How can an antibody grip a surface where exposed aromatic rings lie among acidic and basic side chains? It has to cover the rings without stranding the charges. That is the problem posed by the helices and loops of this site on a bacterial nuclear transport factor 2 family protein.

Target sequence: MATDAEIARIEAVLNEFHAAASHADEARYLALLSPEAVLLGTDGGERWAGEAYRSFIHSYFSRGIGWTYVPSQRSVELAADGRTAWFDERLENESYGACRGTGVLQVRDNEWKIEHYNLSVPIPNQIAEEVVSRIRETSESR

Starting antibody Fv: VH: QVQLQQSGTELKKPGASVKISCKATGYTYRWNFMEWIKQRPGHGLEWIGEIVPFFGQTNYNENFKGKATFTANTSSNTVYMQLSSLTSEDSAVYYCARRDPQEIFFYWGQGTLVTVSA VL: DIVMTQSQKFMSTSVGDRVSVTCKASQNVDKDFAWYQEKPGQSPKTLIYSATNRASGVPDRFTGSASGTDFTLTITNVQSEDLAEYFCQQAYSVPVTFGGGTKLEIK

A model of the two together, with the target as the first chain:
Amino acid sequence: MATDAEIARIEAVLNEFHAAASHADEARYLALLSPEAVLLGTDGGERWAGEAYRSFIHSYFSRGIGWTYVPSQRSVELAADGRTAWFDERLENESYGACRGTGVLQVRDNEWKIEHYNLSVPIPNQIAEEVVSRIRETSESR
Amino acid sequence: QVQLQQSGTELKKPGASVKISCKATGYTYRWNFMEWIKQRPGHGLEWIGEIVPFFGQTNYNENFKGKATFTANTSSNTVYMQLSSLTSEDSAVYYCARRDPQEIFFYWGQGTLVTVSA
Amino acid sequence: DIVMTQSQKFMSTSVGDRVSVTCKASQNVDKDFAWYQEKPGQSPKTLIYSATNRASGVPDRFTGSASGTDFTLTITNVQSEDLAEYFCQQAYSVPVTFGGGTKLEIK
């Protein structure tokens, strides 16, 4: 019962996170993050942490530029101490299609805060060799 | 290293239009802003507006609404600015610049001189 | 609109000197603030981003600092190649705005 209640609170935070992003609502979005939260984007060079993450969000949301990821099939695991959680979820995005979100939350001042969110575009096995070949070409041409 | 290559010098008559290209080469974040800036002697730098090619969204300085139009070809990493109904006040050097979300600073193109004269 | 004010339009200095170029923002711009150098016949080049960070390839004699809405570009051990115009810029809010520029002359 206590575990189910905490999982429900975590689910609410993650749902709010996506809703705030969809509305480009900077204050609502940033309130869900720990001070040192990390966002990993789909490109390998995309890592925003702490103040850089908040600056990244401001750059887009202040201009009315948001993004919509529709979550489904979320799995949440609560650590034995009841103060740390991790999750994975399927995401649907109009531009990227099927994505995966993963991350970590911690309790801070009796609230669940996002510590880490990783966004990825999974590569189907059927085209993995082709994708890897194309990635190598990009690295070599640089 | 990012490099921005702009199209060449333009000589135009009043009332014409012009389309300036800006092609990015090297490492590119698709989340980047592509900015357009006007420079005239004695007038400093004026921000014309920006486009985020990944989102297809544009923001124009109010002073340039109706004058400038931005488009992008994401497959070629190229953005365009069209200036319409040219007057002598449009004679300037026009810069494109890229603003990366990681480092929040501008990479500048080389500039495109546009001269409008009868 | 956020107004970026560079009160000194011209400054004169000598090789080896220390000089400071100042810029004041009319409102909070957080750290979305940059310094650019424009040499005669060249396009602008980024010197400082995020108010205090040197861009790649910029000599460490260039330093950016901030106090509230007051921003300073400091050049130590001035060199003859530092002959340029220096612009500040905010991109915190649209429209993006620039300072009027400060022309640095080397005696």

All structures and outcomes here are computed, with effects on binding predicted from modelled interfaces rather than measured. Numbering runs sequentially along each chain.

In the starting design, our first lead, heavy-chain Trp31, Phe33, Phe55 and Pro101 surround target Tyr60. Target Arg63 forms a salt bridge with heavy-chain Glu50 but also lies near the like-charged heavy-chain Arg99.

Problem. In the first round, what does heavy-chain G26K do?

Solution. The predicted effect is neutral. Neither glycine nor lysine at this CDR-H1 position keeps steady contact with the target, so the added charge apparently finds no partner. The starting design remains the current lead.

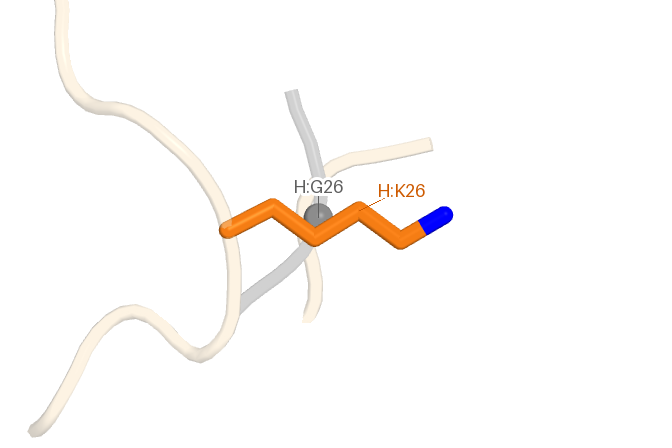
Heavy-chain G26K, with the old binder laid onto the new pose and the old residue gray, the new orange and target residues blue, though none is near enough to draw here. The close-ups each come from a single predicted structure, whose polar contacts are dashed; some don't hold up in repeat predictions, and the text doesn't count them.

Problem. How does heavy-chain Y27P/Y29R/F33Y/F54M fare?

Solution. It ranks far lower and is dropped. No reliable pose emerges, so only the old contacts offer clues. In CDR-H1, Tyr27 hydrogen-bonds to target Asp43, which proline's side chain cannot do, and Tyr29 lies against target Glu46. Losing these rings may matter, but no substitution can be singled out.

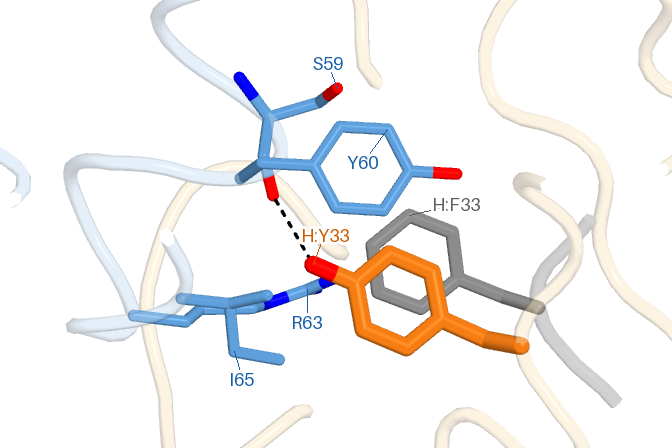
Heavy-chain F33Y beside target Ser59, Tyr60, Arg63 and Ile65.

Problem. What follows from heavy-chain N32Y alone?

Solution. The modelled interface improves, and this becomes the current lead. Both side chains only graze target Tyr60, while heavy-chain Glu50 gains packing against target Arg63. Direct contacts explain little; the ring may instead brace CDR-H1 between Trp31 and Phe33.

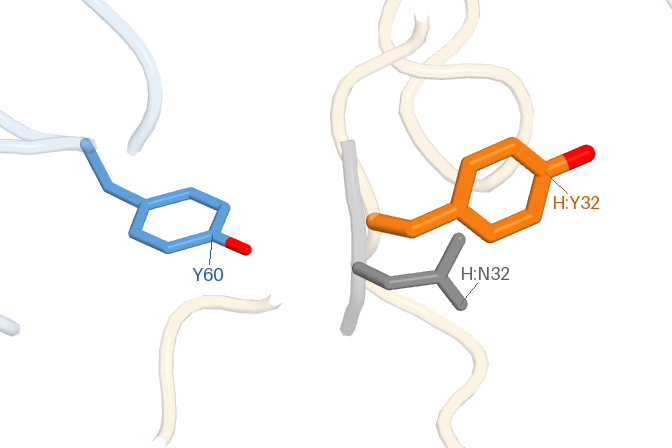
Heavy-chain N32Y beside target Tyr60.

Problem. What happens with heavy-chain F33W/F54M/R99N plus light-chain V96D?

Solution. The set is predicted to destabilize the complex greatly and is discarded. The charges look favorable: Asn99 removes a positive charge near target Arg63, and light-chain Asp96 forms a salt bridge with that arginine. Trp33 keeps the phenylalanine's partners, and Met54 gains contact with target Ser95 and Tyr96. However, heavy-chain Phe55 leaves target Tyr60 and Ile65, and light-chain Tyr92 loses its backbone hydrogen bond to target His58. These losses may outweigh the new ion pair.

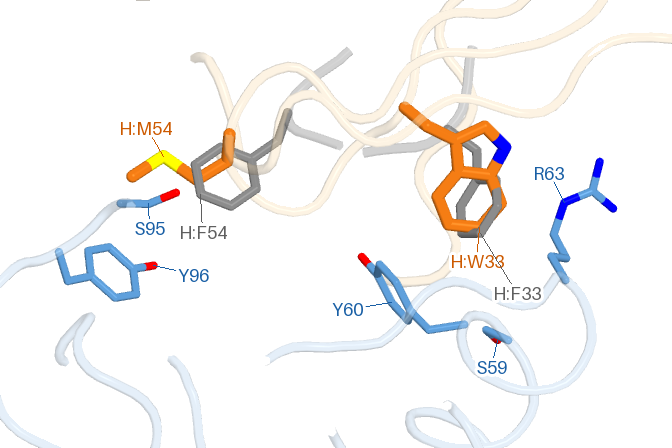
Heavy-chain F33W/F54M with target Ser59, Tyr60, Arg63, Ser95 and Tyr96.

Problem. Where does heavy-chain F33I/F54W with light-chain Y92F rank?

Solution. Far lower, so the current lead stays. The model cannot place this variant with confidence. Phe33 lies against target Ser59, Tyr60 and Arg63, and branched isoleucine may replace its flat face poorly. The bulkier Trp54 or the loss of the Tyr92 hydroxyl could also contribute.

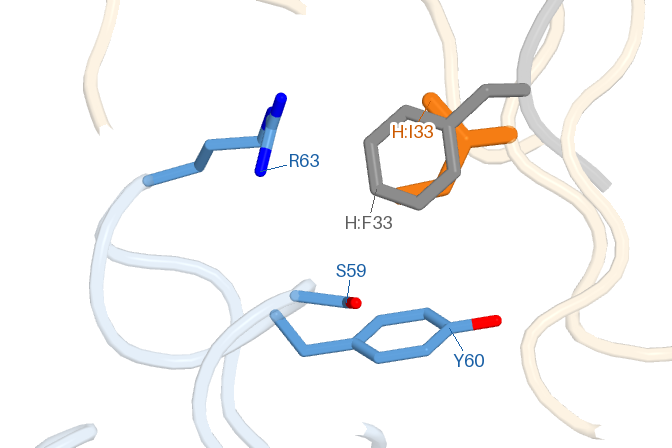
Heavy-chain F33I near target Ser59, Tyr60 and Arg63.

Problem. What is the effect of heavy-chain T28I/F33Y/R99Y/I104V?

Solution. The rank is essentially unchanged, and nothing is carried forward. Tyr33 hydrogen-bonds to the backbone of target Ser59 and reaches Ile65. Target Arg63 gains Tyr99 as a packing partner and a salt bridge to heavy-chain Glu35. Meanwhile heavy-chain Phe55 slips off target Tyr60, and Pro101 off target Phe56. Positions 28 and 104 make no steady contact. Gains and losses seem to cancel.

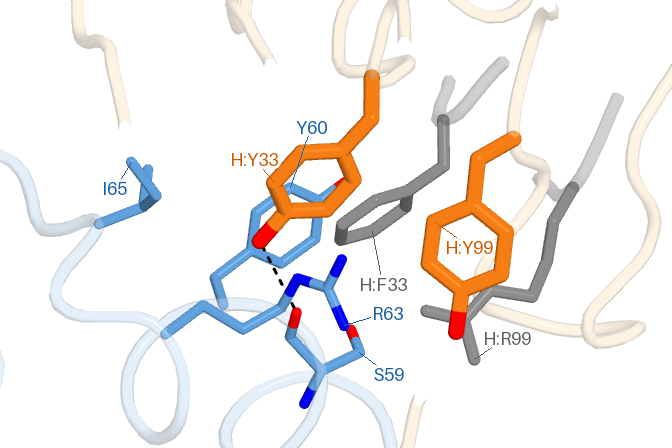
Heavy-chain F33Y/R99Y with target Ser59, Tyr60, Arg63 and Ile65.

Problem. How does the complex respond to heavy-chain W31Y/F33T/Q57L/P101K?

Solution. The predicted effect is strongly negative, with no dependable pose, and the set is rejected. In the current lead, Trp31 covers target Phe56, Tyr60 and Trp67, while Pro101 touches Phe56 and Tyr60. Shrinking the side chains at 31 and 33 and bringing a lysine to this aromatic patch plausibly spoils the fit. Gln57 rests on target Ile65, and leucine's effect there is unknown.

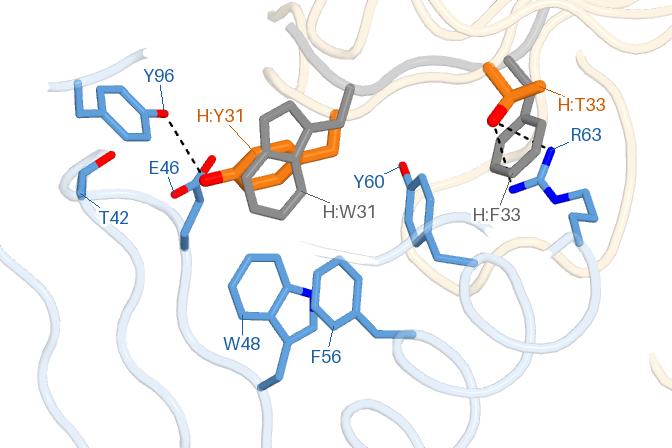
Heavy-chain W31Y/F33T with target Thr42, Glu46, Trp48, Phe56, Tyr60, Arg63 and Tyr96.

Problem. What comes of heavy-chain F33Y/N59K/R99L?

Solution. It ranks much lower and is set aside, its pose uncertain. Tyr33 and the loss of Arg99 were both tolerated in round six. Suspicion therefore falls on leucine's shape at 99, or on Lys59, which puts a positive charge where asparagine brushes target Arg63.

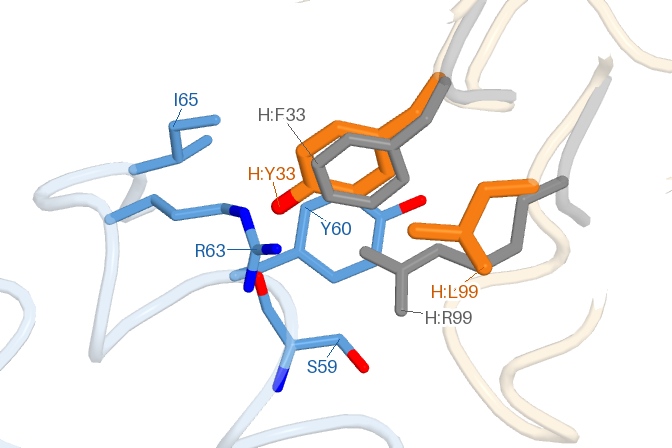
Heavy-chain F33Y/R99L, laid onto the earlier design's pose, with target Ser59, Tyr60, Arg63 and Ile65.

Problem. And heavy-chain T28D/R99G with light-chain A91K?

Solution. The modelled interface deteriorates sharply, leaving the current lead in place. In CDR-L3, the backbone of Ala91 hydrogen-bonds to target Arg63; Lys91 loses that bond and brings a like charge close. Gly99 removes a similar repulsion but may loosen CDR-H3. Asp28 finds no steady partner.

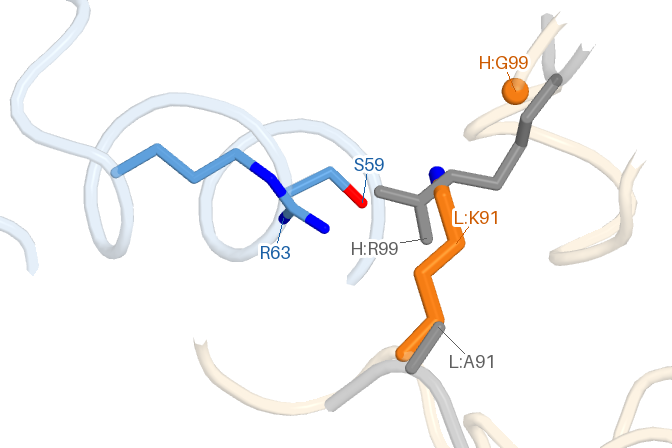
Light-chain A91K and heavy-chain R99G near target Ser59 and Arg63.

Problem. What do heavy-chain Y29F/F54I/F55D and light-chain Y92W do together?

Solution. They are predicted to destabilize the complex severely and are not kept. Trp92 preserves the contacts with target His58, and Ile54 sits against target Ser95 and Tyr96. But Phe29 loses the tyrosine's hold on target Glu46 and Trp48, and Asp55 gives up the phenylalanine's packing on target Tyr60 and Ile65. A small carboxylate is poorly suited to covering those hydrophobic side chains, making it a likely contributor.

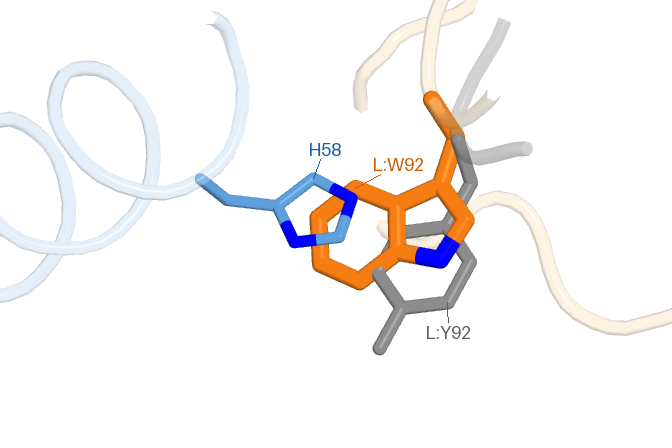
Light-chain Y92W beside target His58.

Problem. How does heavy-chain Q57S/P101F with light-chain V94L/V96L compare?

Solution. It ranks higher and becomes the current lead. In CDR-H3, Phe101 retains proline's contacts with target Phe56 and Tyr60, extends to Ser55 and Ser59, and hydrogen-bonds through its backbone to Trp48. Light-chain Leu94 rests against target Arg63, which valine only skimmed. Ser57 and Leu96 lose some contact. Fuller coverage of the target helix is a plausible cause, though no substitution is isolated.

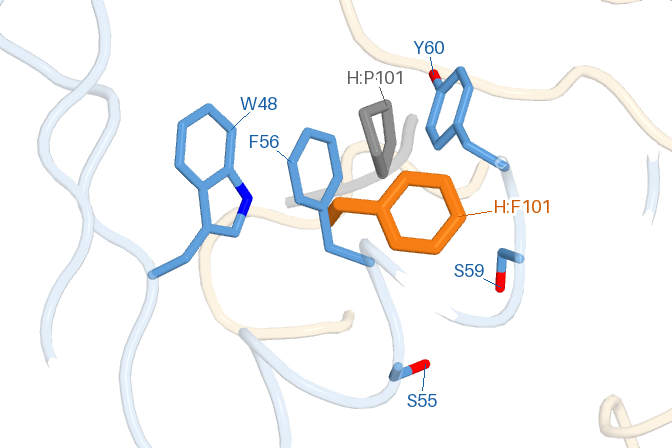
Heavy-chain P101F with target Trp48, Ser55, Phe56, Ser59 and Tyr60.

Problem. What results from heavy-chain G56D/I104E with light-chain D30Y?

Solution. The predicted effect is positive, and all three enter the current lead. Light-chain Tyr30 packs against target Arg54 but gives up aspartate's salt bridge. Glu104 trades isoleucine's packing on target Ala52 for a faint touch on Ser55, and Asp56 has no steady contact. These changes hardly explain the gain, although heavy-chain Trp31 does recover hydrogen bonds to target Tyr60 and Tyr96.

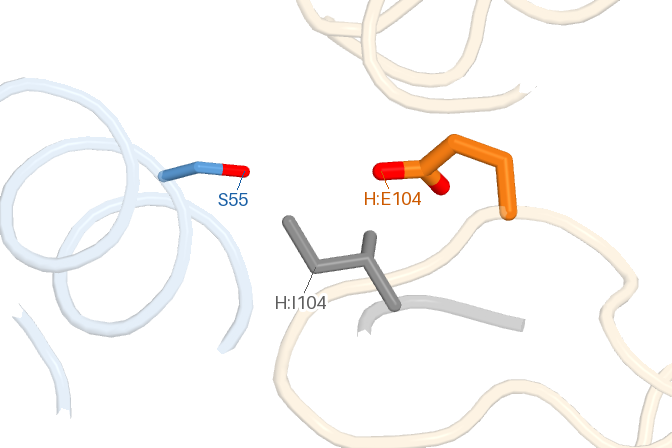
Heavy-chain I104E near target Ser55, with the old binder laid onto the new pose.

Problem. What does heavy-chain Q102V do by itself?

Solution. The modelled interface holds level, so the substitution is not adopted in this round. Glutamine scarcely reaches target Trp48, whereas valine touches Gly45, apparently too small a gain to matter.

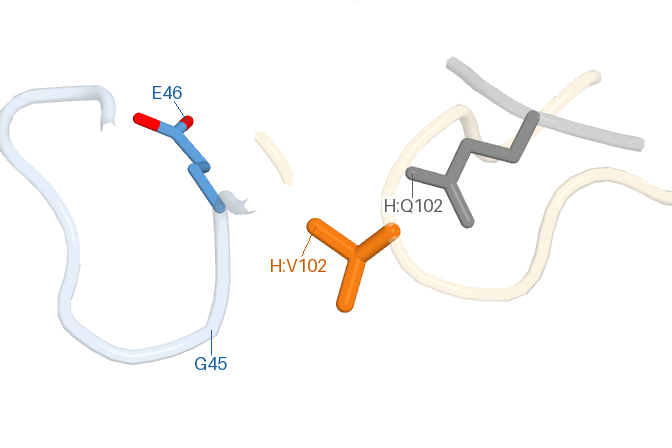
Heavy-chain Q102V near target Gly45 and Glu46, with the old binder laid onto the new pose.

Problem. What if it comes as heavy-chain V52S/Q102V/F105A with light-chain F33L?

Solution. This combination is predicted to stabilize the complex and becomes the current lead. Val102 now meets target Glu46, Ser52 has less contact with target Ile65 than valine had, and positions 105 and 33 have no steady target contact before or after. Heavy-chain Tyr27 gains target Thr138, and Tyr29 shifts onto target Asp43 and Gly45. Since Q102V alone was neutral, the other substitutions probably matter, perhaps by letting the loops resettle.

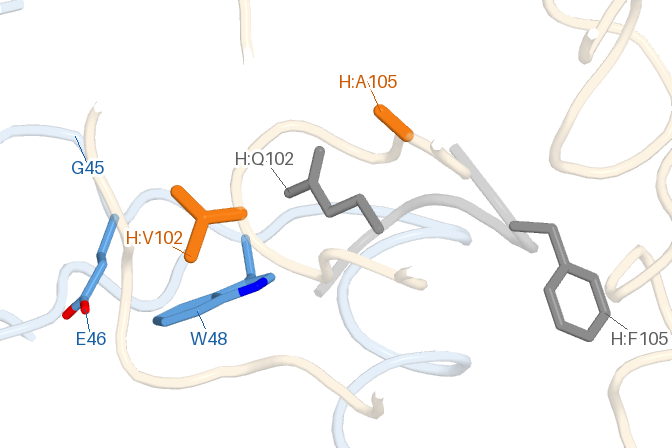
Heavy-chain Q102V/F105A with target Gly45, Glu46 and Trp48, the old binder laid onto the new pose.

Problem. What is the consequence of heavy-chain Y32L?

Solution. The modelled interface deteriorates greatly, and tyrosine stays. Its backbone hydrogen bond to target Tyr60 is lost with leucine, and heavy-chain Tyr27 and Tyr29 both let go of target Asp43. Tyrosine has now outranked both asparagine and leucine, suggesting that it shapes CDR-H1 in a way hydrophobicity alone cannot.

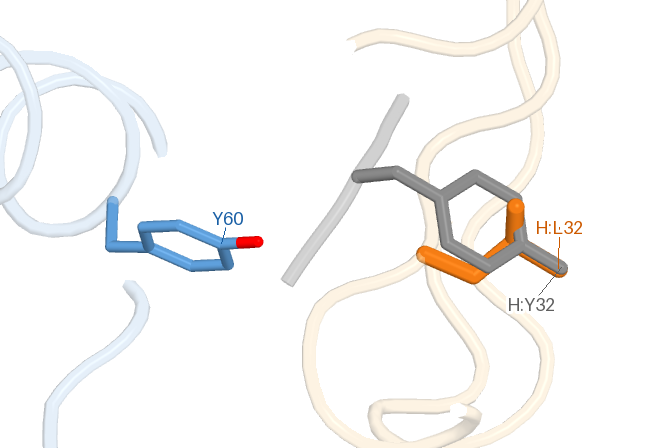
Heavy-chain Y32L beside target Tyr60.

The best design comes from round fourteen, ranks far higher than the start and has a confidently predicted interface. It carries heavy-chain N32Y/V52S/G56D/Q57S/P101F/Q102V/I104E/F105A and light-chain D30Y/F33L/V94L/V96L.

Final design: VH: QVQLQQSGTELKKPGASVKISCKATGYTYRWYFMEWIKQRPGHGLEWIGEISPFFDSTNYNENFKGKATFTANTSSNTVYMQLSSLTSEDSAVYYCARRDFVEEAFYWGQGTLVTVSA VL: DIVMTQSQKFMSTSVGDRVSVTCKASQNVYKDLAWYQEKPGQSPKTLIYSATNRASGVPDRFTGSASGTDFTLTITNVQSEDLAEYFCQQAYSLPLTFGGGTKLEIK

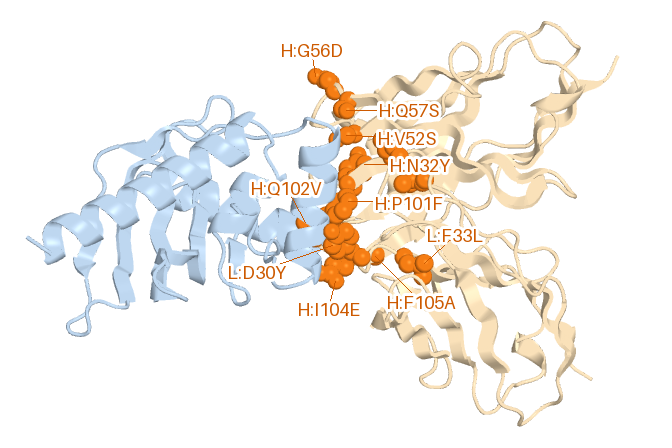
The final complex, with the target pale blue, the binder pale orange and side chains that differ from the start as orange spheres.

What does this target want? The predictions favor aromatic cover for the patch formed by its Trp48, Phe56, Tyr60, Ile65 and Trp67, supplied by heavy-chain Trp31, Phe33, Phe55 and Phe101. Heavy-chain Tyr32 has the clearest individual support, while Tyr27 and Tyr29 hold the acidic target loop from Asp43 to Glu46. Target Arg63 is met by an acid, heavy-chain Glu50, and by nonpolar packing from light-chain Leu94. Light-chain Tyr30 and Asp32 engage target Arg54, and light-chain Tyr92 covers target His58.

The predictions disfavor small or charged replacements at the aromatic patch and new lysines near target Arg63, although that evidence comes from grouped substitutions. Removing heavy-chain Arg99 never yields a higher rank, and an extra salt bridge does not appear to repay lost packing.